Target, an ATP synthase F1 complex delta/epsilon subunit N-terminal domain-containing protein from Katanobacteria: MLNTIPKDIKLFLNMQSQDRVFHKGGVETVTGLNDKGEFDILPQHANFISLVRNYIIIDKGLKTEKKFAIAKGILRTTKNRVDIFLD

Starting antibody Fv: VH: QVQLVQSGAEVKKPGASVKVSCKASGYTNKLYENHWVRQAPGQGLEWMGYILPAVGFPWYHQNFKDRVTMTRDTSISTAYMELSRLRSDDTAVYYCARDEEDSDFPDAFAYWGQGTTVTVSS VL: DIVMSQSPSSLSASVGDRVTITCKSSQSLSDPGPPGSFLAWYQQKPGKSPKLLIYWDYTRQSGVPDRFSGSGSGTDFTLTISSLQPEDFATYYCQQQYFGITFGQGTKLEIK

A model of the two together, with the target as the first chain:
Amino acid sequence: MLNTIPKDIKLFLNMQSQDRVFHKGGVETVTGLNDKGEFDILPQHANFISLVRNYIIIDKGLKTEKKFAIAKGILRTTKNRVDIFLD
Amino acid sequence: QVQLVQSGAEVKKPGASVKVSCKASGYTNKLYENHWVRQAPGQGLEWMGYILPAVGFPWYHQNFKDRVTMTRDTSISTAYMELSRLRSDDTAVYYCARDEEDSDFPDAFAYWGQGTTVTVSS
Amino acid sequence: DIVMSQSPSSLSASVGDRVTITCKSSQSLSDPGPPGSFLAWYQQKPGKSPKLLIYWDYTRQSGVPDRFSGSGSGTDFTLTISSLQPEDFATYYCQQQYFGITFGQGTKLEIK
Repeated sequence: MLNTIPKDIKLFLNMQSQDRVFHKGGVETVTGLNDKGEFDILPQHANFISLVRNYIIIDKGLKTEKKFAIAKGILRTTKNRVDIFLD
Repeated sequence: QVQLVQSGAEVKKPGASVKVSCKASGYTNKLYENHWVRQAPGQGLEWMGYILPAVGFPWYHQNFKDRVTMTRDTSISTAYMELSRLRSDDTAVYYCARDEEDSDFPDAFAYWGQGTTVTVSS
Repeated sequence: DIVMSQSPSSLSASVGDRVTITCKSSQSLSDPGPPGSFLAWYQQKPGKSPKLLIYWDYTRQSGVPDRFSGSGSGTDFTLTISSLQPEDFATYYCQQQYFGITFGQGTKLEIK
């Protein structure tokens, strides 16, 4: 069994603050919260910029799910990449 | 073909400021990060910070945070780096650089400006 | 900052030689999962801007000859030039893009 296959990255997450990296690498989904409610970022998303607050969830509902408590930040997507810059 | 073209060389006295420009052409400048890297004579490369053109959000290295301002004018596809309170050890070549945001997540600097020499001397 | 240490600081070699340059990071340059390590290699000739050779440890940038290869894991990384050409005499830098950006101090490759 192959442990990693870089060509299979469908969505790439870079989530960091000024002090540390929270996650950098391939994920299945990203879930955030803004003033309009909870939203999901899936592969091949259009360009999108949003404020986020309270939490970020990667791979929601999957075996690899991970939830991060946050204060607030800025989320940006470009095609298959999500950048999250936390306060 | 993407190109980054920087402003010309500058000679400054200690205490002055310098503002270097970086104009992008070739139409990959919409939502890209623009980084600034400098190189003192005979020395290695030193990252200074970056700005996201779409949001205008700067992220400065701590060594420059109090003296650097990075801005942009998206109408002319141009980024700027201004360094204030110049010292002799700020003498360097200043580069703008960016990664390729529209390709397979490279996270490395595929495009570099030609460099701008700033000389700070009394 | 993640410290990047290169070795050697300089070396002399002849056209046709196999050359190896190493780079060591003060911490791991990856999280579990793909793509692995966030490390790049650059070539810089005197008076010129750096040129990207390799990113993600081993992926060659478009237009870079296949004599350039990268390898490594964890904190230890290697750039190899399999058969040195006259145009390869330059200074080489490693760079991490895992957290912030830092460069190695450079390795000057000179013709013997």

The site lay mostly on the target's strands and adjoining loops. In the starting model, the heavy chain (HC) packed against Ile49 and Phe85 and formed a salt bridge with Arg76, while the light chain (LC) covered Phe12, Lys24 and the loop from Gln18 to Val21. Antibody residues are marked HC or LC and numbered sequentially along each chain; unmarked residues are the target's. All structures and outcomes here were predicted by computer, and binding was never measured.

Trial 1 put aspartate in place of HC Asn29, which had no stable contact, and alanine in place of LC Asp31, which hydrogen-bonded to the backbone of Lys24. The pair was expected to help and became the running best. HC Asp29 still lacked a partner, but LC Ala31 packed against Lys24. Elsewhere, HC Phe57 reached Phe85 and LC Pro34 reached Phe12, while LC Pro35 left Ile9. A small nonpolar residue may have let the LC loop settle differently, though neither change was tested alone.

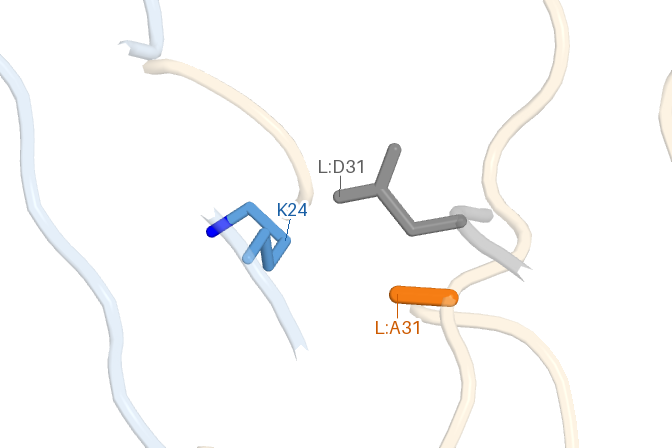
Alanine (orange) in place of LC Asp31 (gray) beside the target's Lys24 (blue), with the old binder laid onto the new pose. These views use one predicted model apiece and draw its polar contacts as dashes; the description keeps to bonds found in a majority of the models.

Trial 2 tested glutamate in place of HC Asp99, which only grazed Arg81. This change was expected to help, and it was carried forward. The glutamate formed a salt bridge with Arg81, and HC Tyr32 came to rest on Thr78. Since the charge was unchanged, the likely advantage was reach: one more methylene brought the carboxylate within pairing distance.

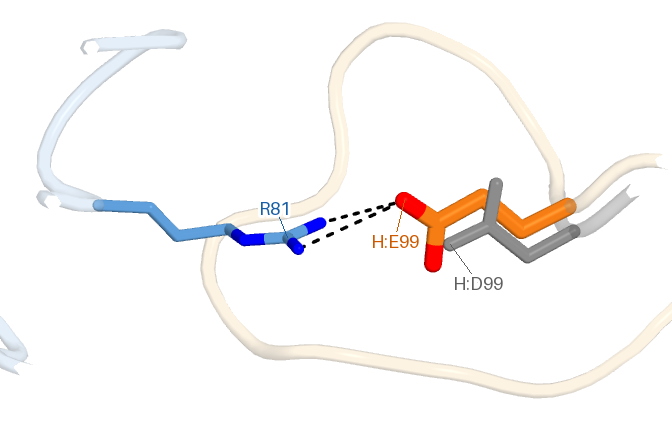
Glutamate in place of HC Asp99, shown with Arg81.

Trial 3 combined asparagine in place of HC Asp29, now brushing Asn47, with phenylalanine in place of HC Tyr32, which lay against Thr78. Little difference was expected, so the running best stood. Both new residues kept the old contacts, suggesting that neither the aspartate's charge nor the tyrosine's hydroxyl mattered much here.

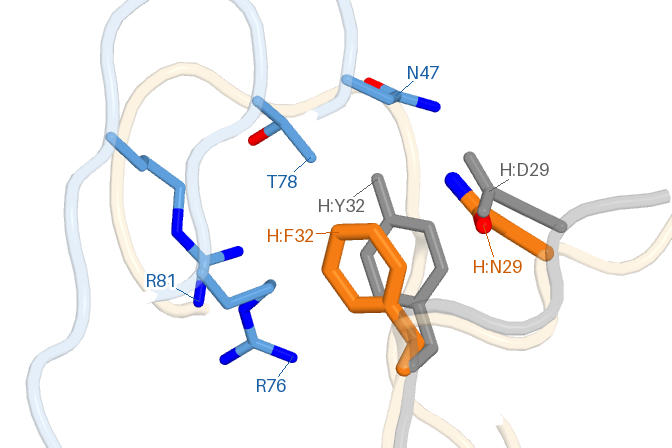
Phenylalanine in place of HC Tyr32 and asparagine in place of HC Asp29, with Asn47, Arg76, Thr78 and Arg81.

Trial 4 introduced asparagine in place of HC Leu52, which contacted Phe85, and tyrosine in place of HC Phe105, which contacted Phe12. Together they were expected to hurt badly and were dropped. The tyrosine still met Phe12, but the asparagine only skimmed Arg76 and Phe85. Although HC Ala54 gained Arg76, other HC residues lost packing on Ile49, Ile74 and Thr78. A polar amide probably suited this hydrophobic patch poorly, but the added hydroxyl could have shared the blame.

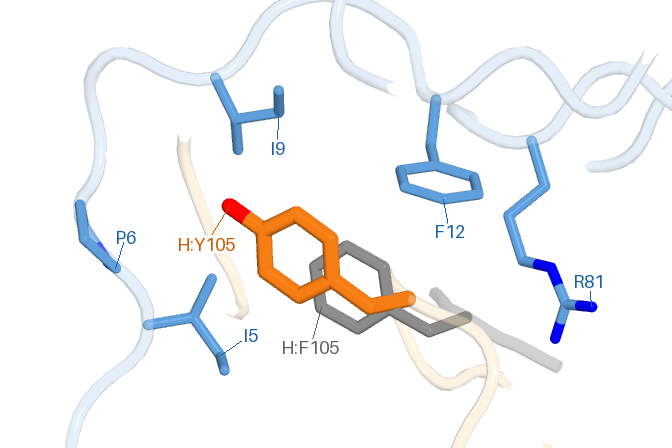
Tyrosine in place of HC Phe105, with Ile5, Pro6, Ile9, Phe12 and Arg81.

In trial 5, tyrosine stood in place of HC Trp59, whose rings rested on Gln16 and Gln18. The change was expected to hurt, and tryptophan stayed. Tyrosine kept Gln18 and hydrogen-bonded to the backbone of Leu86, but lost Gln16. The new bond apparently could not replace the broad surface of the indole.

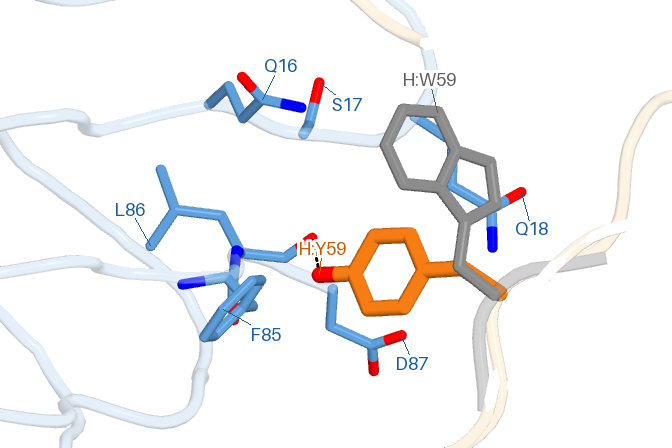
Tyrosine in place of HC Trp59, with Gln16 to Gln18 and Phe85 to Asp87.

Trial 6 used tyrosine in place of LC Phe99, which lay along Gln16 and the loop from Gln18 to Val21. It was expected to hurt and was not kept. The ring retained most of its packing, and the tyrosine formed hydrogen bonds to the backbone from Ser17 to Arg20. These contacts did not explain the loss, although burying a hydroxyl can cost more in lost hydration than its new bonds return.

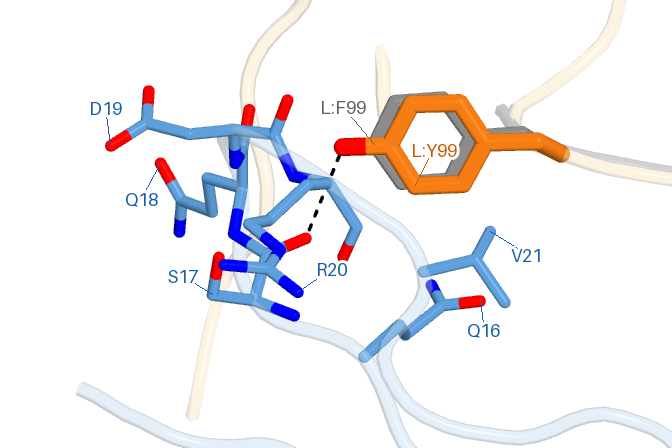
Tyrosine in place of LC Phe99, with the stretch from Gln16 to Val21.

Trial 7 paired methionine in place of HC Pro106, which touched Phe12 and Arg81, with glutamate in place of LC Gly33, which just reached Phe12. Expected to hurt, the combination was set aside. Methionine held only Arg81, and the glutamate made a backbone-to-backbone hydrogen bond with Gly26. LC Tyr98 gained Val21, but LC Ala31 lost Lys24. Proline and glycine both strongly influence loop shape, so either replacement might have disturbed the fit.

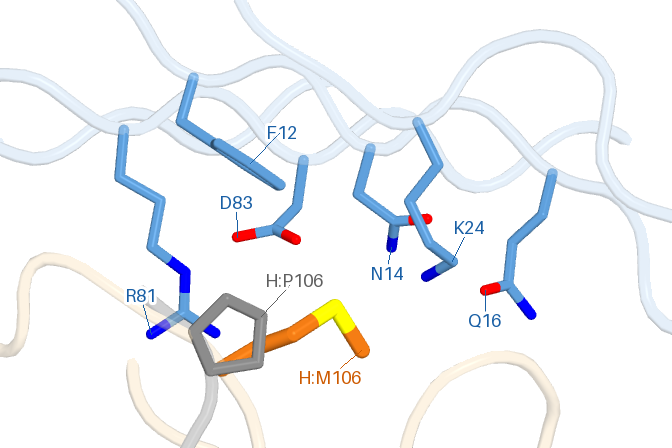
Methionine in place of HC Pro106, with target residues including Phe12 and Arg81.

Trial 8 put threonine in place of HC Pro58, which had only a glancing contact with Gln18. The change was expected to help and joined the running best. Threonine touched Gln18 just as lightly, and HC Asp102 lost its packing on Lys79, so the contacts offered no explanation. Removing proline's constraint may have eased the backbone between HC Phe57 and HC Trp59.

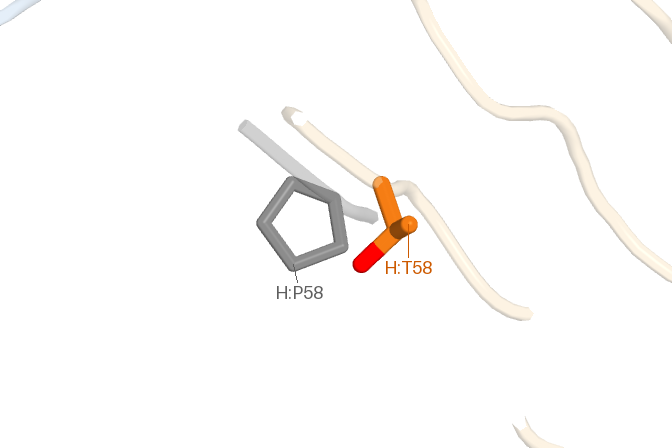
Threonine in place of HC Pro58, with no target residue near enough to draw.

Trial 9 examined aspartate in place of HC Leu31, which packed against Asn47 and Ile49 and bonded to Arg76 through its own backbone. This was expected to hurt, so leucine remained. Aspartate preserved the backbone bond and the Ile49 contact but lost Asn47, even as HC Asp29 bonded to Asn47 and HC Leu52 reached Arg76. A short, charged side chain was probably a poor cover for the nonpolar Ile49.

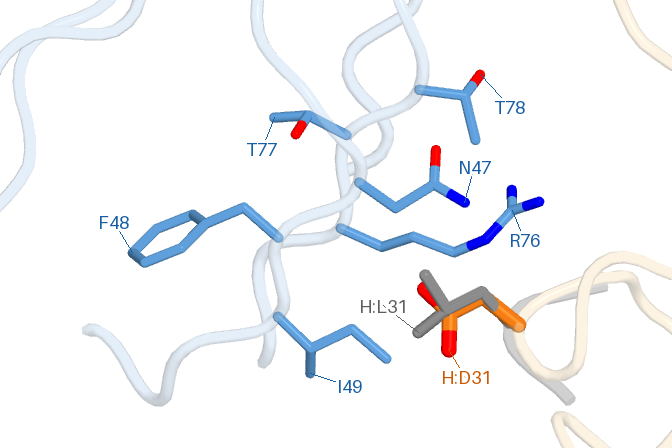
Aspartate in place of HC Leu31, with Asn47 to Ile49 and Arg76 to Thr78.

Trial 10 placed aspartate in place of HC Glu99, the salt-bridge partner of Arg81, and glycine in place of HC Ser103, which grazed Lys79 and Arg81. The two were expected to hurt and were discarded. Neither new residue held a lasting contact, and HC Tyr32 and HC Phe105 came away from Thr78 and Phe12, respectively. Trial 2 pointed to the broken salt bridge as a likely cause, with glycine's share unknown.

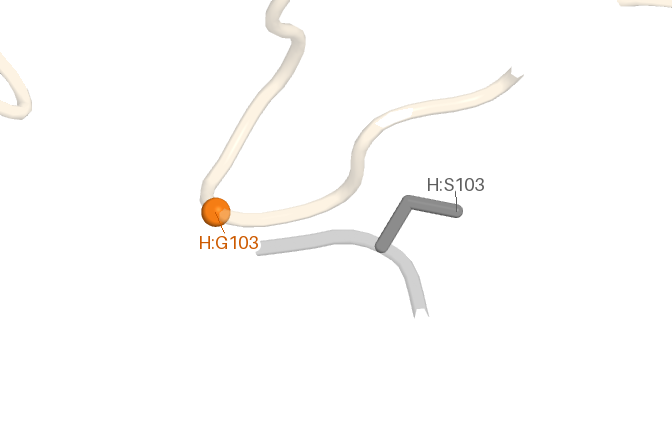
Glycine in place of HC Ser103, with the old binder laid onto the new pose and no target residue near enough to draw.

Trial 11 tried lysine in place of HC Trp59, still packed against Gln16 and Gln18. It was expected to hurt severely and was rejected. Lysine touched only Gln18. Tyrosine had cost less at this position, which suggested that a smaller ring could partly stand in for the indole, whereas a flexible, charged chain could not.

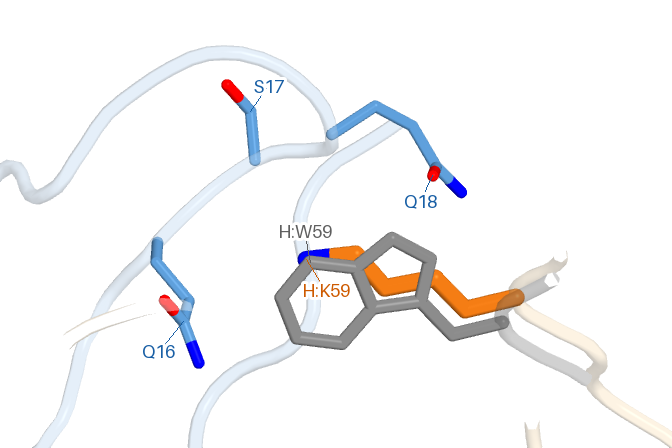
Lysine in place of HC Trp59, with Gln16, Ser17 and Gln18.

Trial 12 had glutamine in place of HC Pro106, which sat against Phe12 and Arg81. This was expected neither to help nor to hurt, and the running best kept proline. Glutamine found no regular partner, but HC Phe105 picked up Arg81, perhaps compensating. Proline thus seemed dispensable, leaving methionine itself or the LC change as the likelier problem in trial 7.

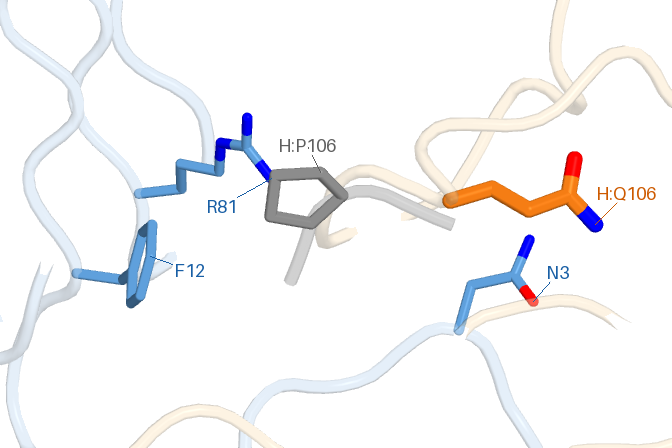
Glutamine in place of HC Pro106, with Asn3, Phe12 and Arg81.

Trial 13 brought tryptophan in place of LC Phe38, which contacted Phe12 and Lys24. The larger ring was expected to hurt and was not adopted. It kept both partners, while HC Asp29 bonded to Asn47 and LC Pro34 met Ile9. Nothing in these contacts accounted for the result; possibly the indole fitted awkwardly in a space suited to one ring.

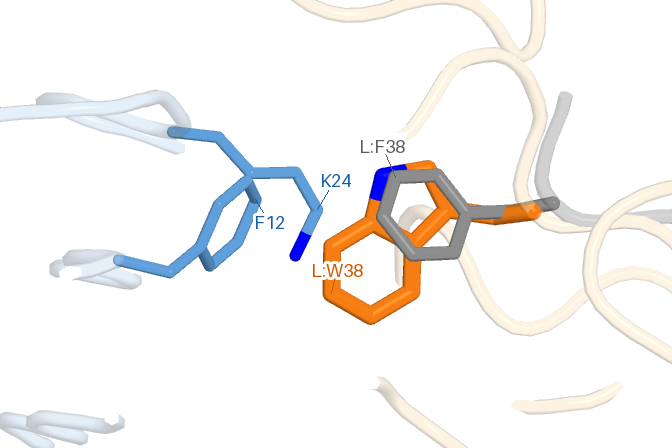
Tryptophan in place of LC Phe38, with Phe12 and Lys24.

Trial 14 tested arginine in place of LC Phe99, then resting on Gln16, Asp19, Arg20 and Val21. The change was expected to hurt, and phenylalanine was retained. Arginine ran along Gln18 to Val21 and bonded to the Gln18 backbone, but it lost Gln16 and formed no salt bridge with Asp19. HC Trp59 and HC Tyr60 gained contacts nearby. Taken with trial 6, this suggested that a plain nonpolar ring suited the loop better than a hydrogen-bond donor did.

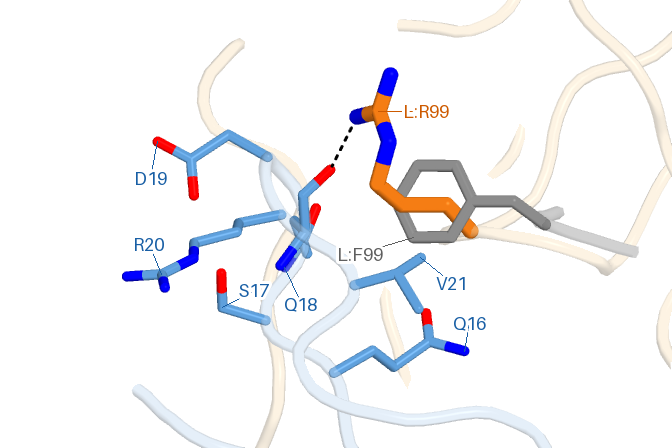
Arginine in place of LC Phe99, with the stretch from Gln16 to Val21.

Trial 15 put valine in place of LC Gly33, which had no persistent contact in the running best. Valine was expected to hurt and was left out. It packed on Ile9 and made a backbone bond to Gly26, and other LC residues gained packing, but LC Ala31 lost Lys24. The same bond and the same loss had accompanied glutamate in trial 7, so the loop may have depended on glycine's conformational freedom.

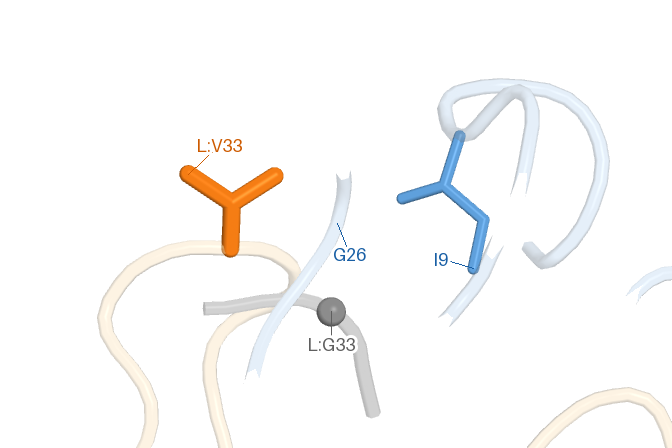
Valine in place of LC Gly33, with Ile9 and Gly26.

Trial 16 joined lysine in place of HC Trp59, the partner of Gln16 and Gln18, with tyrosine in place of HC Asp104, which formed a salt bridge with Lys79. The pair was expected to hurt greatly and went no further. Lysine scarcely reached Gln16 to Gln18, while tyrosine traded the salt bridge for packing on Ile5, Ile9, Lys79 and Asn80. Lysine alone had been very costly in trial 11; whatever the tyrosine contributed, it did not rescue the design.

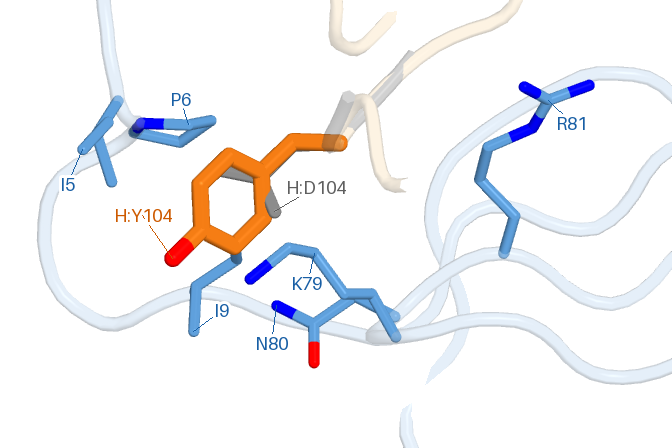
Tyrosine in place of HC Asp104, with target residues including Ile5, Ile9, Lys79 and Asn80.

Trial 17 introduced tyrosine in place of HC Leu31, which packed on Asn47 and Ile49 with its backbone bonded to Arg76, and tyrosine in place of LC Pro34, which touched Phe12. These changes were expected to help, and both were kept. HC Tyr31 preserved leucine's contacts and added Phe48, while LC Tyr34 stayed on Phe12. HC Asp29 bonded to Asn47, HC Leu52 reached Arg76, and HC Trp59 exchanged Gln18 for Phe85. Broader aromatic packing was a plausible reason, though the credit could not be divided between the tyrosines.

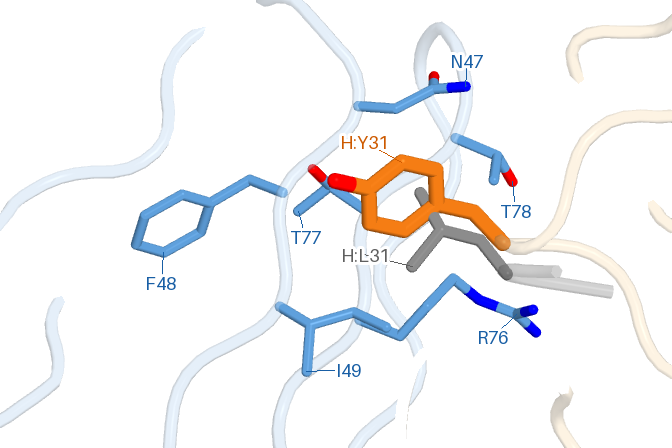
Tyrosine in place of HC Leu31, with Asn47 to Ile49 and Arg76 to Thr78.

That variant was the best overall, carrying HC Asp29, HC Tyr31, HC Thr58, HC Glu99, LC Ala31 and LC Tyr34. Together, these changes were expected to help greatly relative to the start, and the interface was modelled with confidence.

Final design: VH: QVQLVQSGAEVKKPGASVKVSCKASGYTDKYYENHWVRQAPGQGLEWMGYILPAVGFTWYHQNFKDRVTMTRDTSISTAYMELSRLRSDDTAVYYCAREEEDSDFPDAFAYWGQGTTVTVSS VL: DIVMSQSPSSLSASVGDRVTITCKSSQSLSAPGYPGSFLAWYQQKPGKSPKLLIYWDYTRQSGVPDRFSGSGSGTDFTLTISSLQPEDFATYYCQQQYFGITFGQGTKLEIK

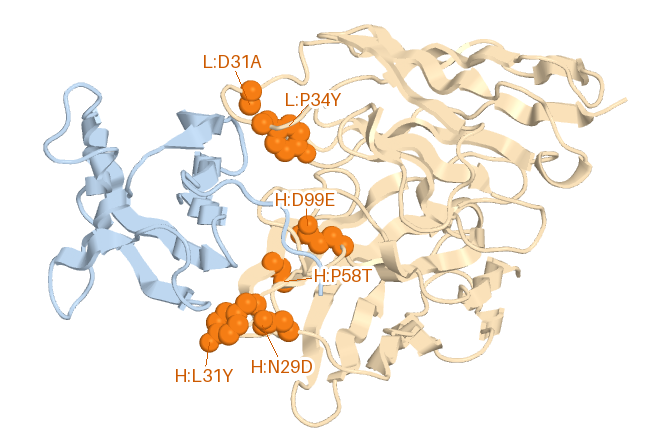
The whole final complex, with the target pale blue, the binder pale orange and the side chains that differ from the start as orange spheres.

Against this target, the predictions favored a largely aromatic surface supported by well-placed acids. The clearest preferences were a broad indole at HC 59 against Gln16 and Phe85, phenylalanine at LC 99 along the Asp19 loop and at LC 38 against Phe12 and Lys24, and an acid at HC 99 long enough to reach Arg81. HC Glu33 paired with Arg76 but was never varied. Around Ile49, the models favored a large uncharged residue at HC 31 and, on the evidence of a paired change, a nonpolar one at HC 52. In the supporting loops, they preferred glycine at LC 33 and threonine over proline at HC 58, while LC Ala31 and LC Tyr34 were favored only as members of pairs.

The predictions argued most strongly against lysine at HC 59, and also against aspartate at HC 31 or HC 99, a bulkier ring at LC 38 and polar groups at LC 99. Extra hydrogen bonds to the target's backbone repeatedly failed to make up for replacing a residue that already fitted.